Target, a DUF4286 domain-containing protein from an unclassified Prevotella: MILLNTSFHLDSVLRDEFLSWINDVYKPAISSSGNFSDFLFARILEEVGQGVDAYCFQCRSASESDAKDWRDNAGVKLMSSFARRFPERVVYFTTLMEIL

Starting design, a 79-residue minibinder: MTLNEVLEKAKAAVKKAMETSDDEDIRGQAEGIDAQVKFAEKIQQKVKEEGPTDRTLSILAQLHASLQTDIMLLERMMS

Predicted starting complex, target first:
């Protein structure tokens, strides 16, 4: 079982707009792919800087190749649009993990 | 590759993309990489000033892996 984990770090003042984007754009896009299940969206409580909120969005896939294919195609387009919407105020990074 | 080597490769790839492409997806990918580089450098400075924690080391490890993937993909998009 594969875990696709995306971490988001953003200026705290962007919280409401970011949460709207997650609910209105990100969740629908990744859910509609059919490659993922067991969605989890959470705020990370351990902070690394003042005024910066951290979040993680996780989902599971039975196939490493399907997870990579989504990340490298639809996921790239989705995250490129995110970067353009919030220039210089957010960072994201995605990691694939195997659930042991 | 070390994290510092990945950061230098990332900066070069971003510069090339921004100088040579007007494709929105390529530029967005480059902007995402640039943000990760700036964040990694901020976390490295925090580690230098305050010492490492489990949280900061985890972030740097994730950025190390993410940047290598994202650079490879940016280069593929540009080819």
């Amino acid at each position: 079982m594969i875990l696709l984990n995306t971490s988001f770090h953003l200026d705290s003042v962007l919280r409401d707009e970011f949460l709207s984007w997650i609910n209105d754009v990100y969740k629908p896009a990744i859910s509609s792919s059919g490659n993922f299940s067991d969605f989890l969206f959470a705020r990370i409580l351990e902070e690394v800087g003042q005024g910066v909120d951290a979040y993680c969005f996780q989902c599971r896939s039975a196939s490493e190749s399907d997870a990579k294919d989504w990340r490298d195609n639809a996921g790239v387009k989705l995250m490129s649009s995110f970067a353009r919407r919030f220039p210089e105020r957010v960072v994201y990074f995605t990691t694939l993990m195997e659930i042991l | 590759m070390t994290l510092n080597e990945v950061l230098e490769k990332a900066k070069a790839a971003v510069k090339k993309a921004m100088e040579t492409s007007d494709d929105e997806d390529i530029r967005g990918q480059a902007e995402g990489i640039d943000a990760q580089v700036k964040f990694a450098e901020k976390i490295q400075q925090k580690v230098k000033e305050e010492g490492p924690t489990d949280r900061t080391l985890s972030i740097l490890a994730q950025l190390h892996a993410s940047l290598q993937t994202d650079i490879m993909l940016l280069e593929r998009m540009m080819s």

The binder lays its second and third helices across a target sheet that includes S7, H9, V91, Y92 and F93. Flanking this sheet are a target loop carrying I44, E46 and V48 and a helical stretch running from R71 to R84. All structures and binding effects here are computed rather than measured, and may be mistaken. Each mutant is made from, and compared with, the best binder so far, called the template.

## Q36W/S66Q

What does Q36W/S66Q do, given that binder Q36 and S66 both touch target F93 and hydrogen-bond to the backbone of target Y92 and T94, respectively?

Computed binding drops sharply, and the mutant cannot be placed reliably on the target. The larger side chains probably crowd the sheet, though either could be responsible.

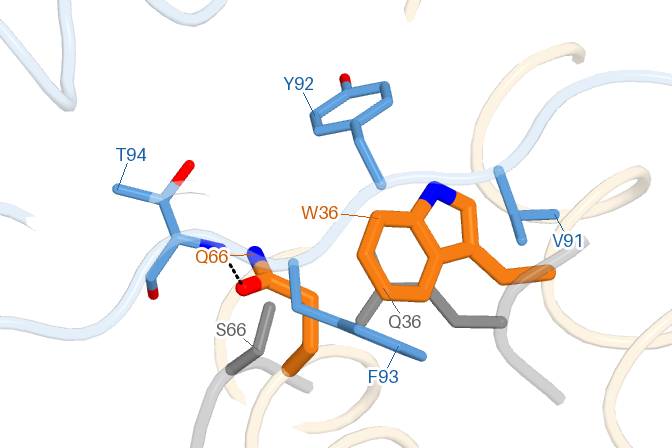
Q36W/S66Q beside target V91, Y92, F93 and T94, with old side chains gray, new ones orange and target residues blue. In every panel, a dashed line is a polar contact in that particular model; the text goes by what most predictions agree on, which may be fewer bonds.

## R55S/I59S

Binder R55 lies against target I44 and E46, bonding to the latter's backbone, while binder I59 touches target V48. How does R55S/I59S fare?

Computed binding goes down. Neither serine keeps a lasting contact, and binder I43 and K46 stop packing against target V48. Serine seems too short to hold this loop.

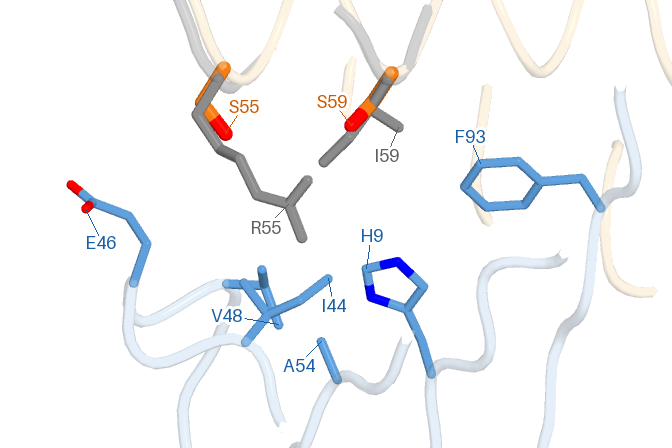
R55S/I59S with target I44, E46 and V48.

## F39L

What happens when F39L replaces the binder ring resting on target H9, V91 and F93?

The mutation lowers computed binding. Leucine reaches target H9 and V91 but not F93, and neighboring packing on target V48 and V91 thins. This patch appears to suit a broad aromatic side chain.

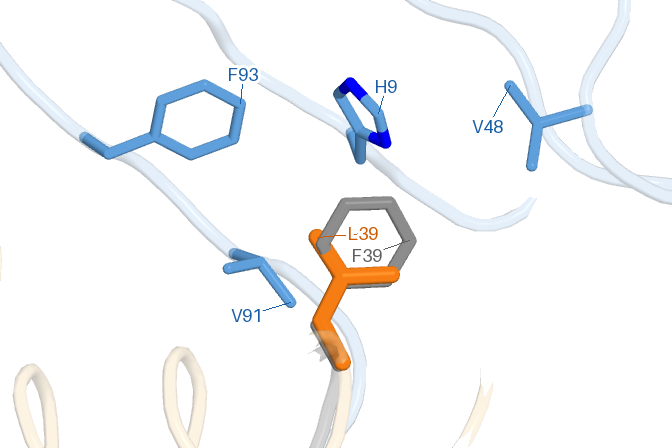
F39L among target H9, V48, V91 and F93.

## E31R/K42Q/R76H

Binder E31 grazes target A83 and R84, binder R76 grazes target D72, and binder K42 has no regular partner. What comes of E31R/K42Q/R76H?

Computed binding falls steeply, leaving no dependable docking arrangement. Such light contacts do not explain the size of the loss. Repulsion between the new arginine and target R84 is possible, but no mutant tests it alone.

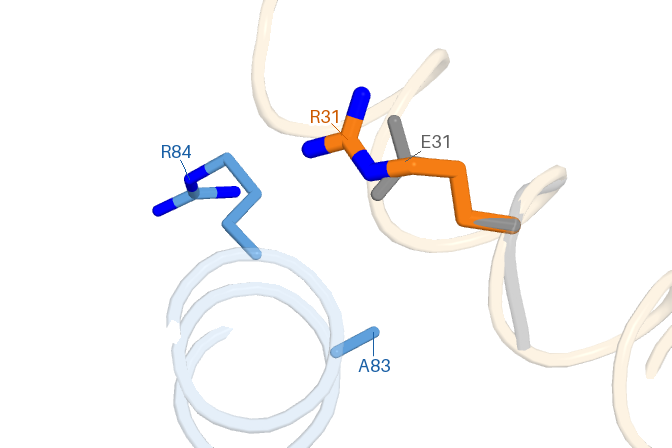
E31R, overlaid on the template's pose, near target A83 and R84.

## Q62V

Binder Q62 hydrogen-bonds to target S7 and leans on target F93. What is the effect of Q62V?

There is a large fall in computed binding, and the binder's position becomes uncertain. Valine is shorter and its side chain cannot hydrogen-bond, so glutamine's reach and polar tip may both matter.

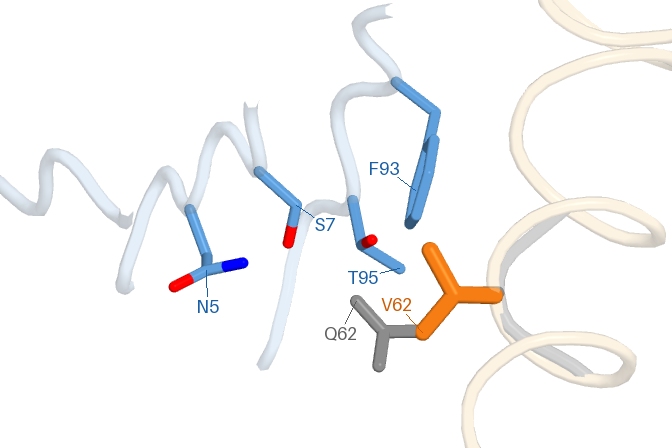
Q62V on the template's pose, with target N5, S7, F93 and T95.

## S66A

How does the design respond to S66A, at the serine that touches target F93 and bonds to the backbone of target T94?

Computed binding stays about level, and the template keeps its serine. Alanine gives up the hydrogen bond but still meets target F93, suggesting that the hydroxyl is dispensable.

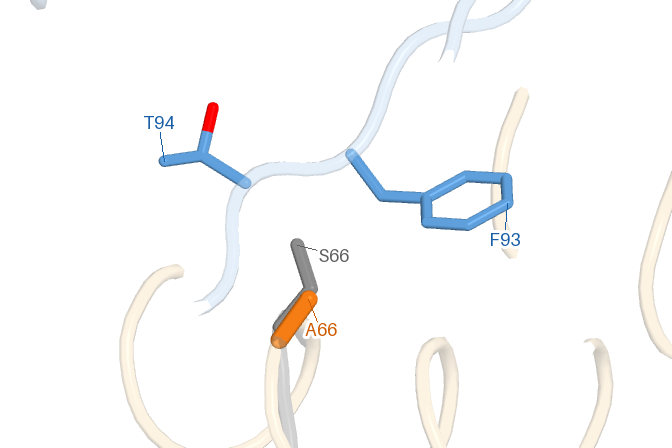
S66A next to target F93 and T94.

## Q36W/S66K

Binder Q36 and S66 together cover the target strand from V91 to T94. What follows from Q36W/S66K?

Computed binding goes far down, with no trustworthy model of the complex. Crowding is again plausible. Both mutants of this pair contain Q36W, so neither shows whether a long side chain at binder position 66 is harmful alone.

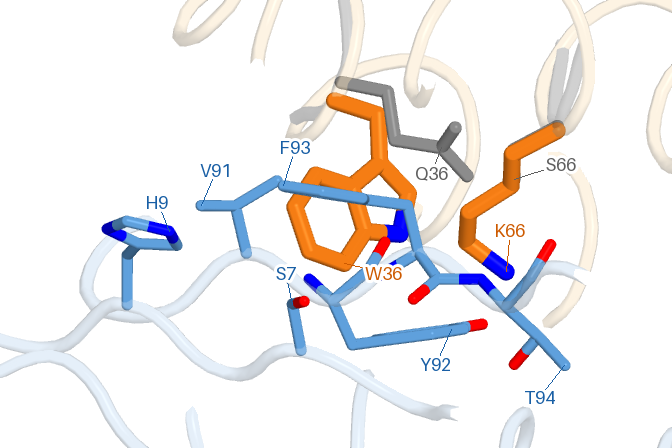
Q36W/S66K on the template's pose, with target S7, H9 and V91 through T94.

## Q62F

What if Q62F puts a ring in place of the glutamine contacting target S7 and F93?

Computed binding plunges, and no convincing bound arrangement emerges. Like valine, phenylalanine lacks an amide, so this spot probably needs more than hydrophobic contact.

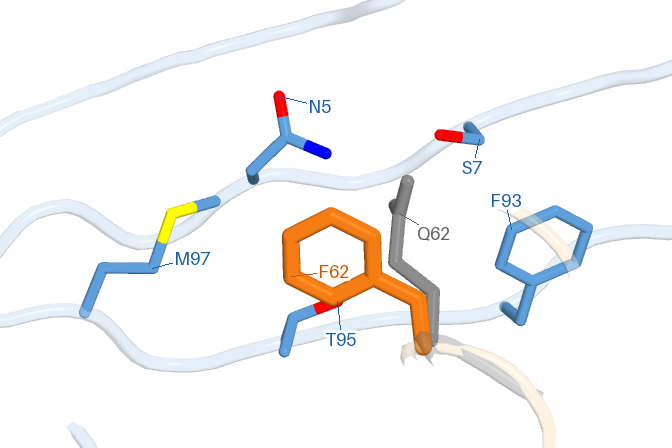
Q62F on the template's pose, amid target N5, S7, F93, T95 and M97.

## Q29K/R76M

Binder Q29 bonds through its backbone to target S80, and binder R76 only brushes target D72. Where does Q29K/R76M lead?

It takes computed binding down. The lysine preserves the backbone bond, while the methionine finds no stable partner. The contacts leave the cause unclear, though lysine may be unwelcome near the target's positive K77 and R84.

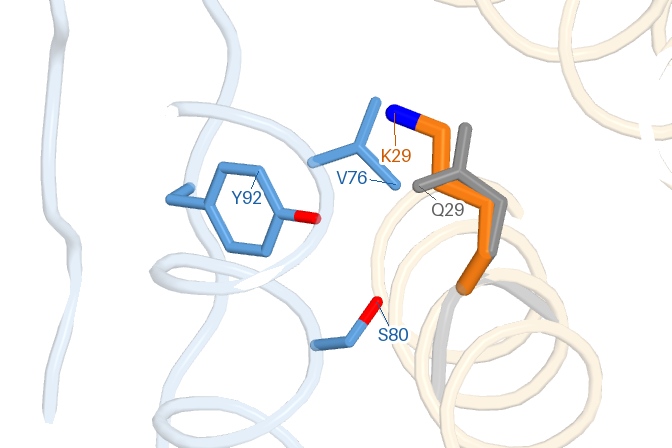
Q29K alongside target V76, S80 and Y92.

## T2S/A35M

Binder T2 sits in a loop with no lasting target contact, and binder A35 touches target V91. What does T2S/A35M change?

Computed binding goes up, and this mutant becomes the template. Methionine keeps target V91 and extends to A83, P87 and V90, apparently filling space that alanine leaves open. The serine makes no regular contact, so A35M is the likelier cause, although it is not tested alone.

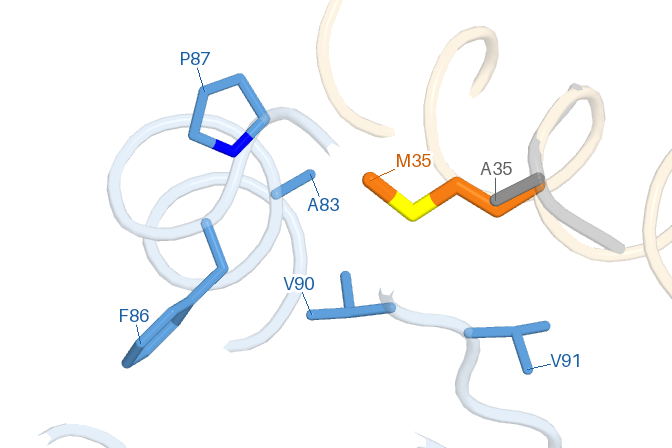
A35M with target A83, F86, P87, V90 and V91.

## E24R

In the new template, binder E24 forms a salt bridge with target R84. How does reversing the charge with E24R play out?

Computed binding declines. The arginine makes a backbone hydrogen bond to target R84 but brings two positive charges together, which probably repel. Binder M35 also slips away from target A83, P87 and V90.

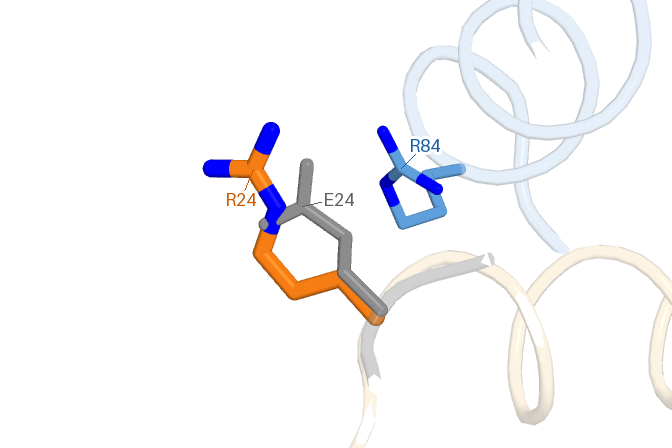
E24R and target R84.

## Q62R

What about Q62R, at the glutamine that still rests on target F93?

The loss in computed binding is large, and the mutant has no well-defined placement. Arginine can hydrogen-bond, but is longer and charged. Together with valine and phenylalanine, it suggests a preference for a neutral, polar side chain of glutamine's size.

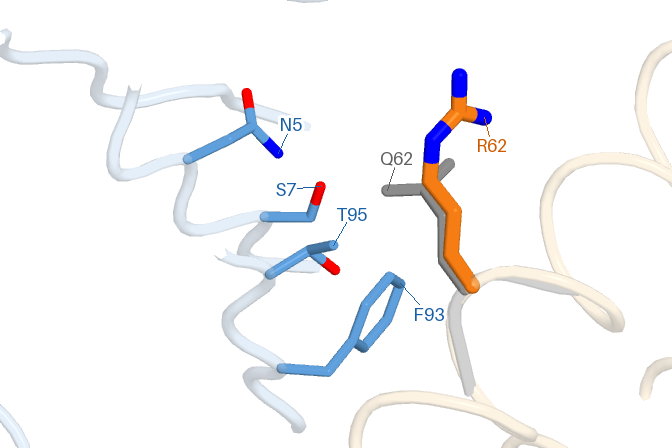
Q62R on the template's pose, beside target N5, S7, F93 and T95.

## M35K/R55Q/T69S

Binder M35 contacts target A83, P87, V90 and V91, binder R55 holds the target's I44–V48 loop, and binder T69 meets target R71. What results from M35K/R55Q/T69S?

Computed binding moves down. Lysine trades most of methionine's packing for hydrogen bonds to the backbone of target F86 and P87. Glutamine still engages the loop, but serine hardly reaches target R71. Lost packing may outweigh the new bonds, though the three effects cannot be separated.

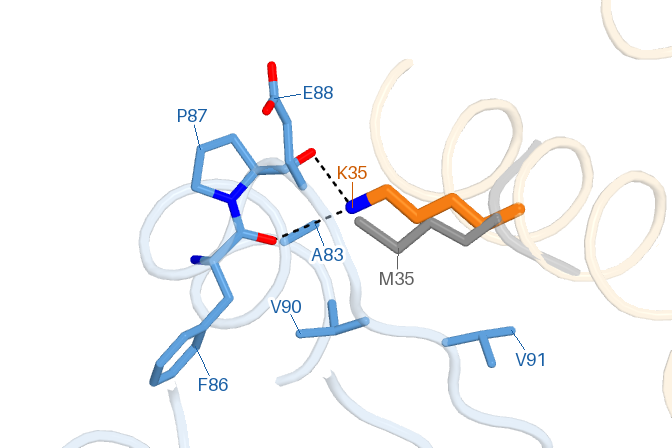
M35K near target A83, F86, P87, V90 and V91.

## R55Y

Binder R55 lies on target I44 and V48 and bonds to the backbone of target E46. How does R55Y compare?

Computed binding rises, so R55Y joins the template. Tyrosine drops the hydrogen bond and settles against target I44, E46 and V48, while binder M35 loses target A83 and P87. A flat ring likely supports the loop better than a flexible, charged chain.

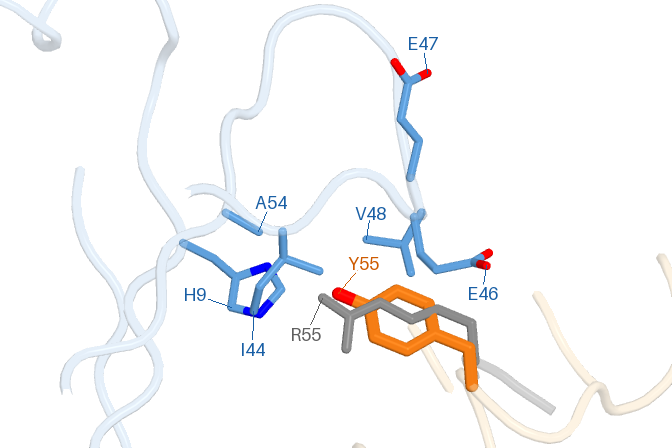
R55Y beside target I44, E46, E47 and V48.

## E24P/I43Q/L73F

What does E24P/I43Q/L73F do where the binder's glutamate bonds to target S80 and R84, its isoleucine touches target V48, and its leucine meets target D72?

It sends computed binding far down. Proline makes a backbone bond to target R84 but loses the salt bridge and the bond to target S80. Glutamine lets go of target V48, while phenylalanine stays on target D72. The lost contacts could all contribute, as could proline's rigid backbone.

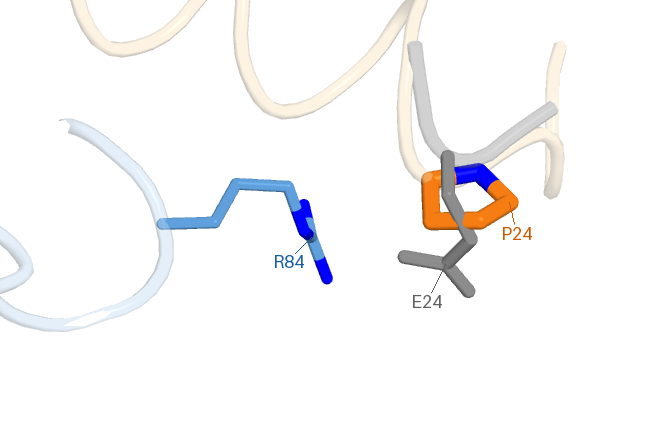
E24P next to target R84.

## Q29F/E31S/Y55F

Binder Q29 contacts target V76 and S80, binder E31 touches target A83 and bonds to the backbone of target E88, and binder Y55 covers the loop. How does Q29F/E31S/Y55F turn out?

Computed binding increases, and all three mutations enter the template. Binder F29 keeps both partners, binder S31 only skims target A83, and binder F55 adds target E47. Binder L73 and M77 also gain contact with target V76. Better nonpolar packing is a reasonable explanation, but no single mutation can take the credit.

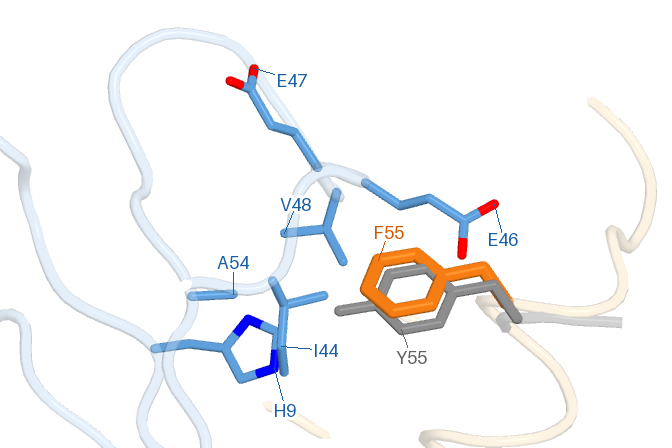
Y55F with target I44, E46, E47 and V48.

## R76K

Binder R76 now hydrogen-bonds to the backbone of target D72. What happens with R76K?

Computed binding is essentially unchanged, and arginine stays in the template. Lysine holds no persistent contact, so this bond at the rim seems to add little.

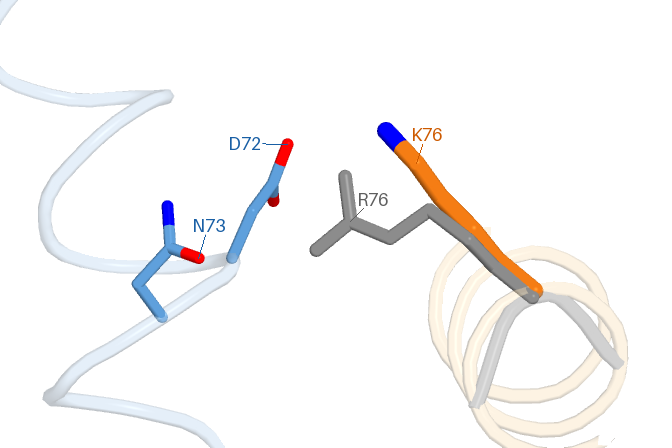
R76K near target D72 and N73.

## E24K/F39L

Binder E24 contacts target S80 and R84, while binder F39 spans target H9, V48, V91 and F93. What is the effect of E24K/F39L?

Computed binding goes down. Lysine retains the backbone bonds to target S80 and R84, but leucine loses target V48, as does binder I43. The result echoes F39L alone, and positive charge near target R84 may add to the cost.

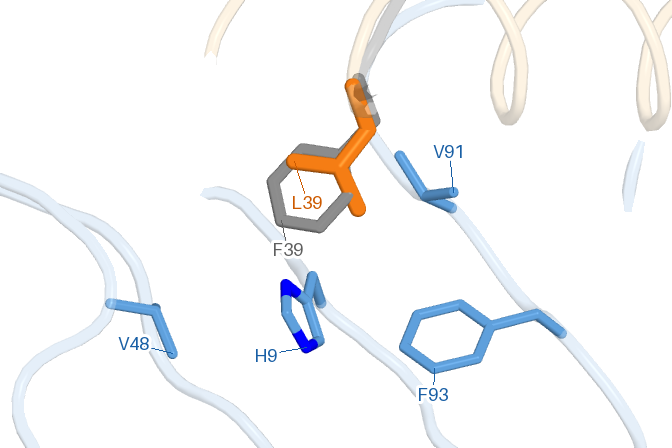
F39L with target H9, V48, V91 and F93.

## What does this target want from a binder?

The best design carries T2S/Q29F/E31S/A35M/R55F, with computed binding far above the start and a confidently predicted interface.

Its sequence: MSLNEVLEKAKAAVKKAMETSDDEDIRGFASGIDMQVKFAEKIQQKVKEEGPTDFTLSILAQLHASLQTDIMLLERMMS

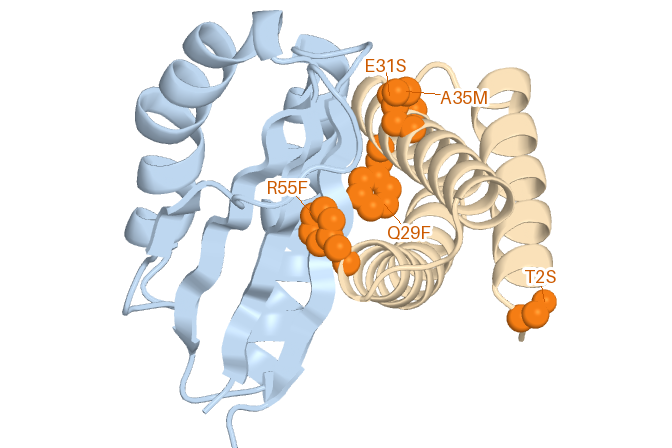
The whole final complex, with the target pale blue, the binder pale orange and side chains that differ from the start as orange spheres.

At the central sheet, the predictions favor keeping binder Q36 along target V91 to F93, an aromatic binder F39 over target H9 and F93, and binder Q62 beside target S7. Binder L63 and a small residue at position 66, serine or alanine, complete the packing around target F93.

On the flanks, they favor nonpolar surface: a ring at binder position 55, supported by binder I43 and K46, against the target's I44–V48 loop. Binder M35 near target V91 and binder F29 on target V76 also appear suitable, though each arrives with other mutations. Near target R84, the modelled preference is for the binder's acidic E24 and D25.

The predictions argue against positive charge at binder position 24, leucine at 39, serines at both 55 and 59, bulky pairs at 36 and 66, and valine, phenylalanine or arginine at 62.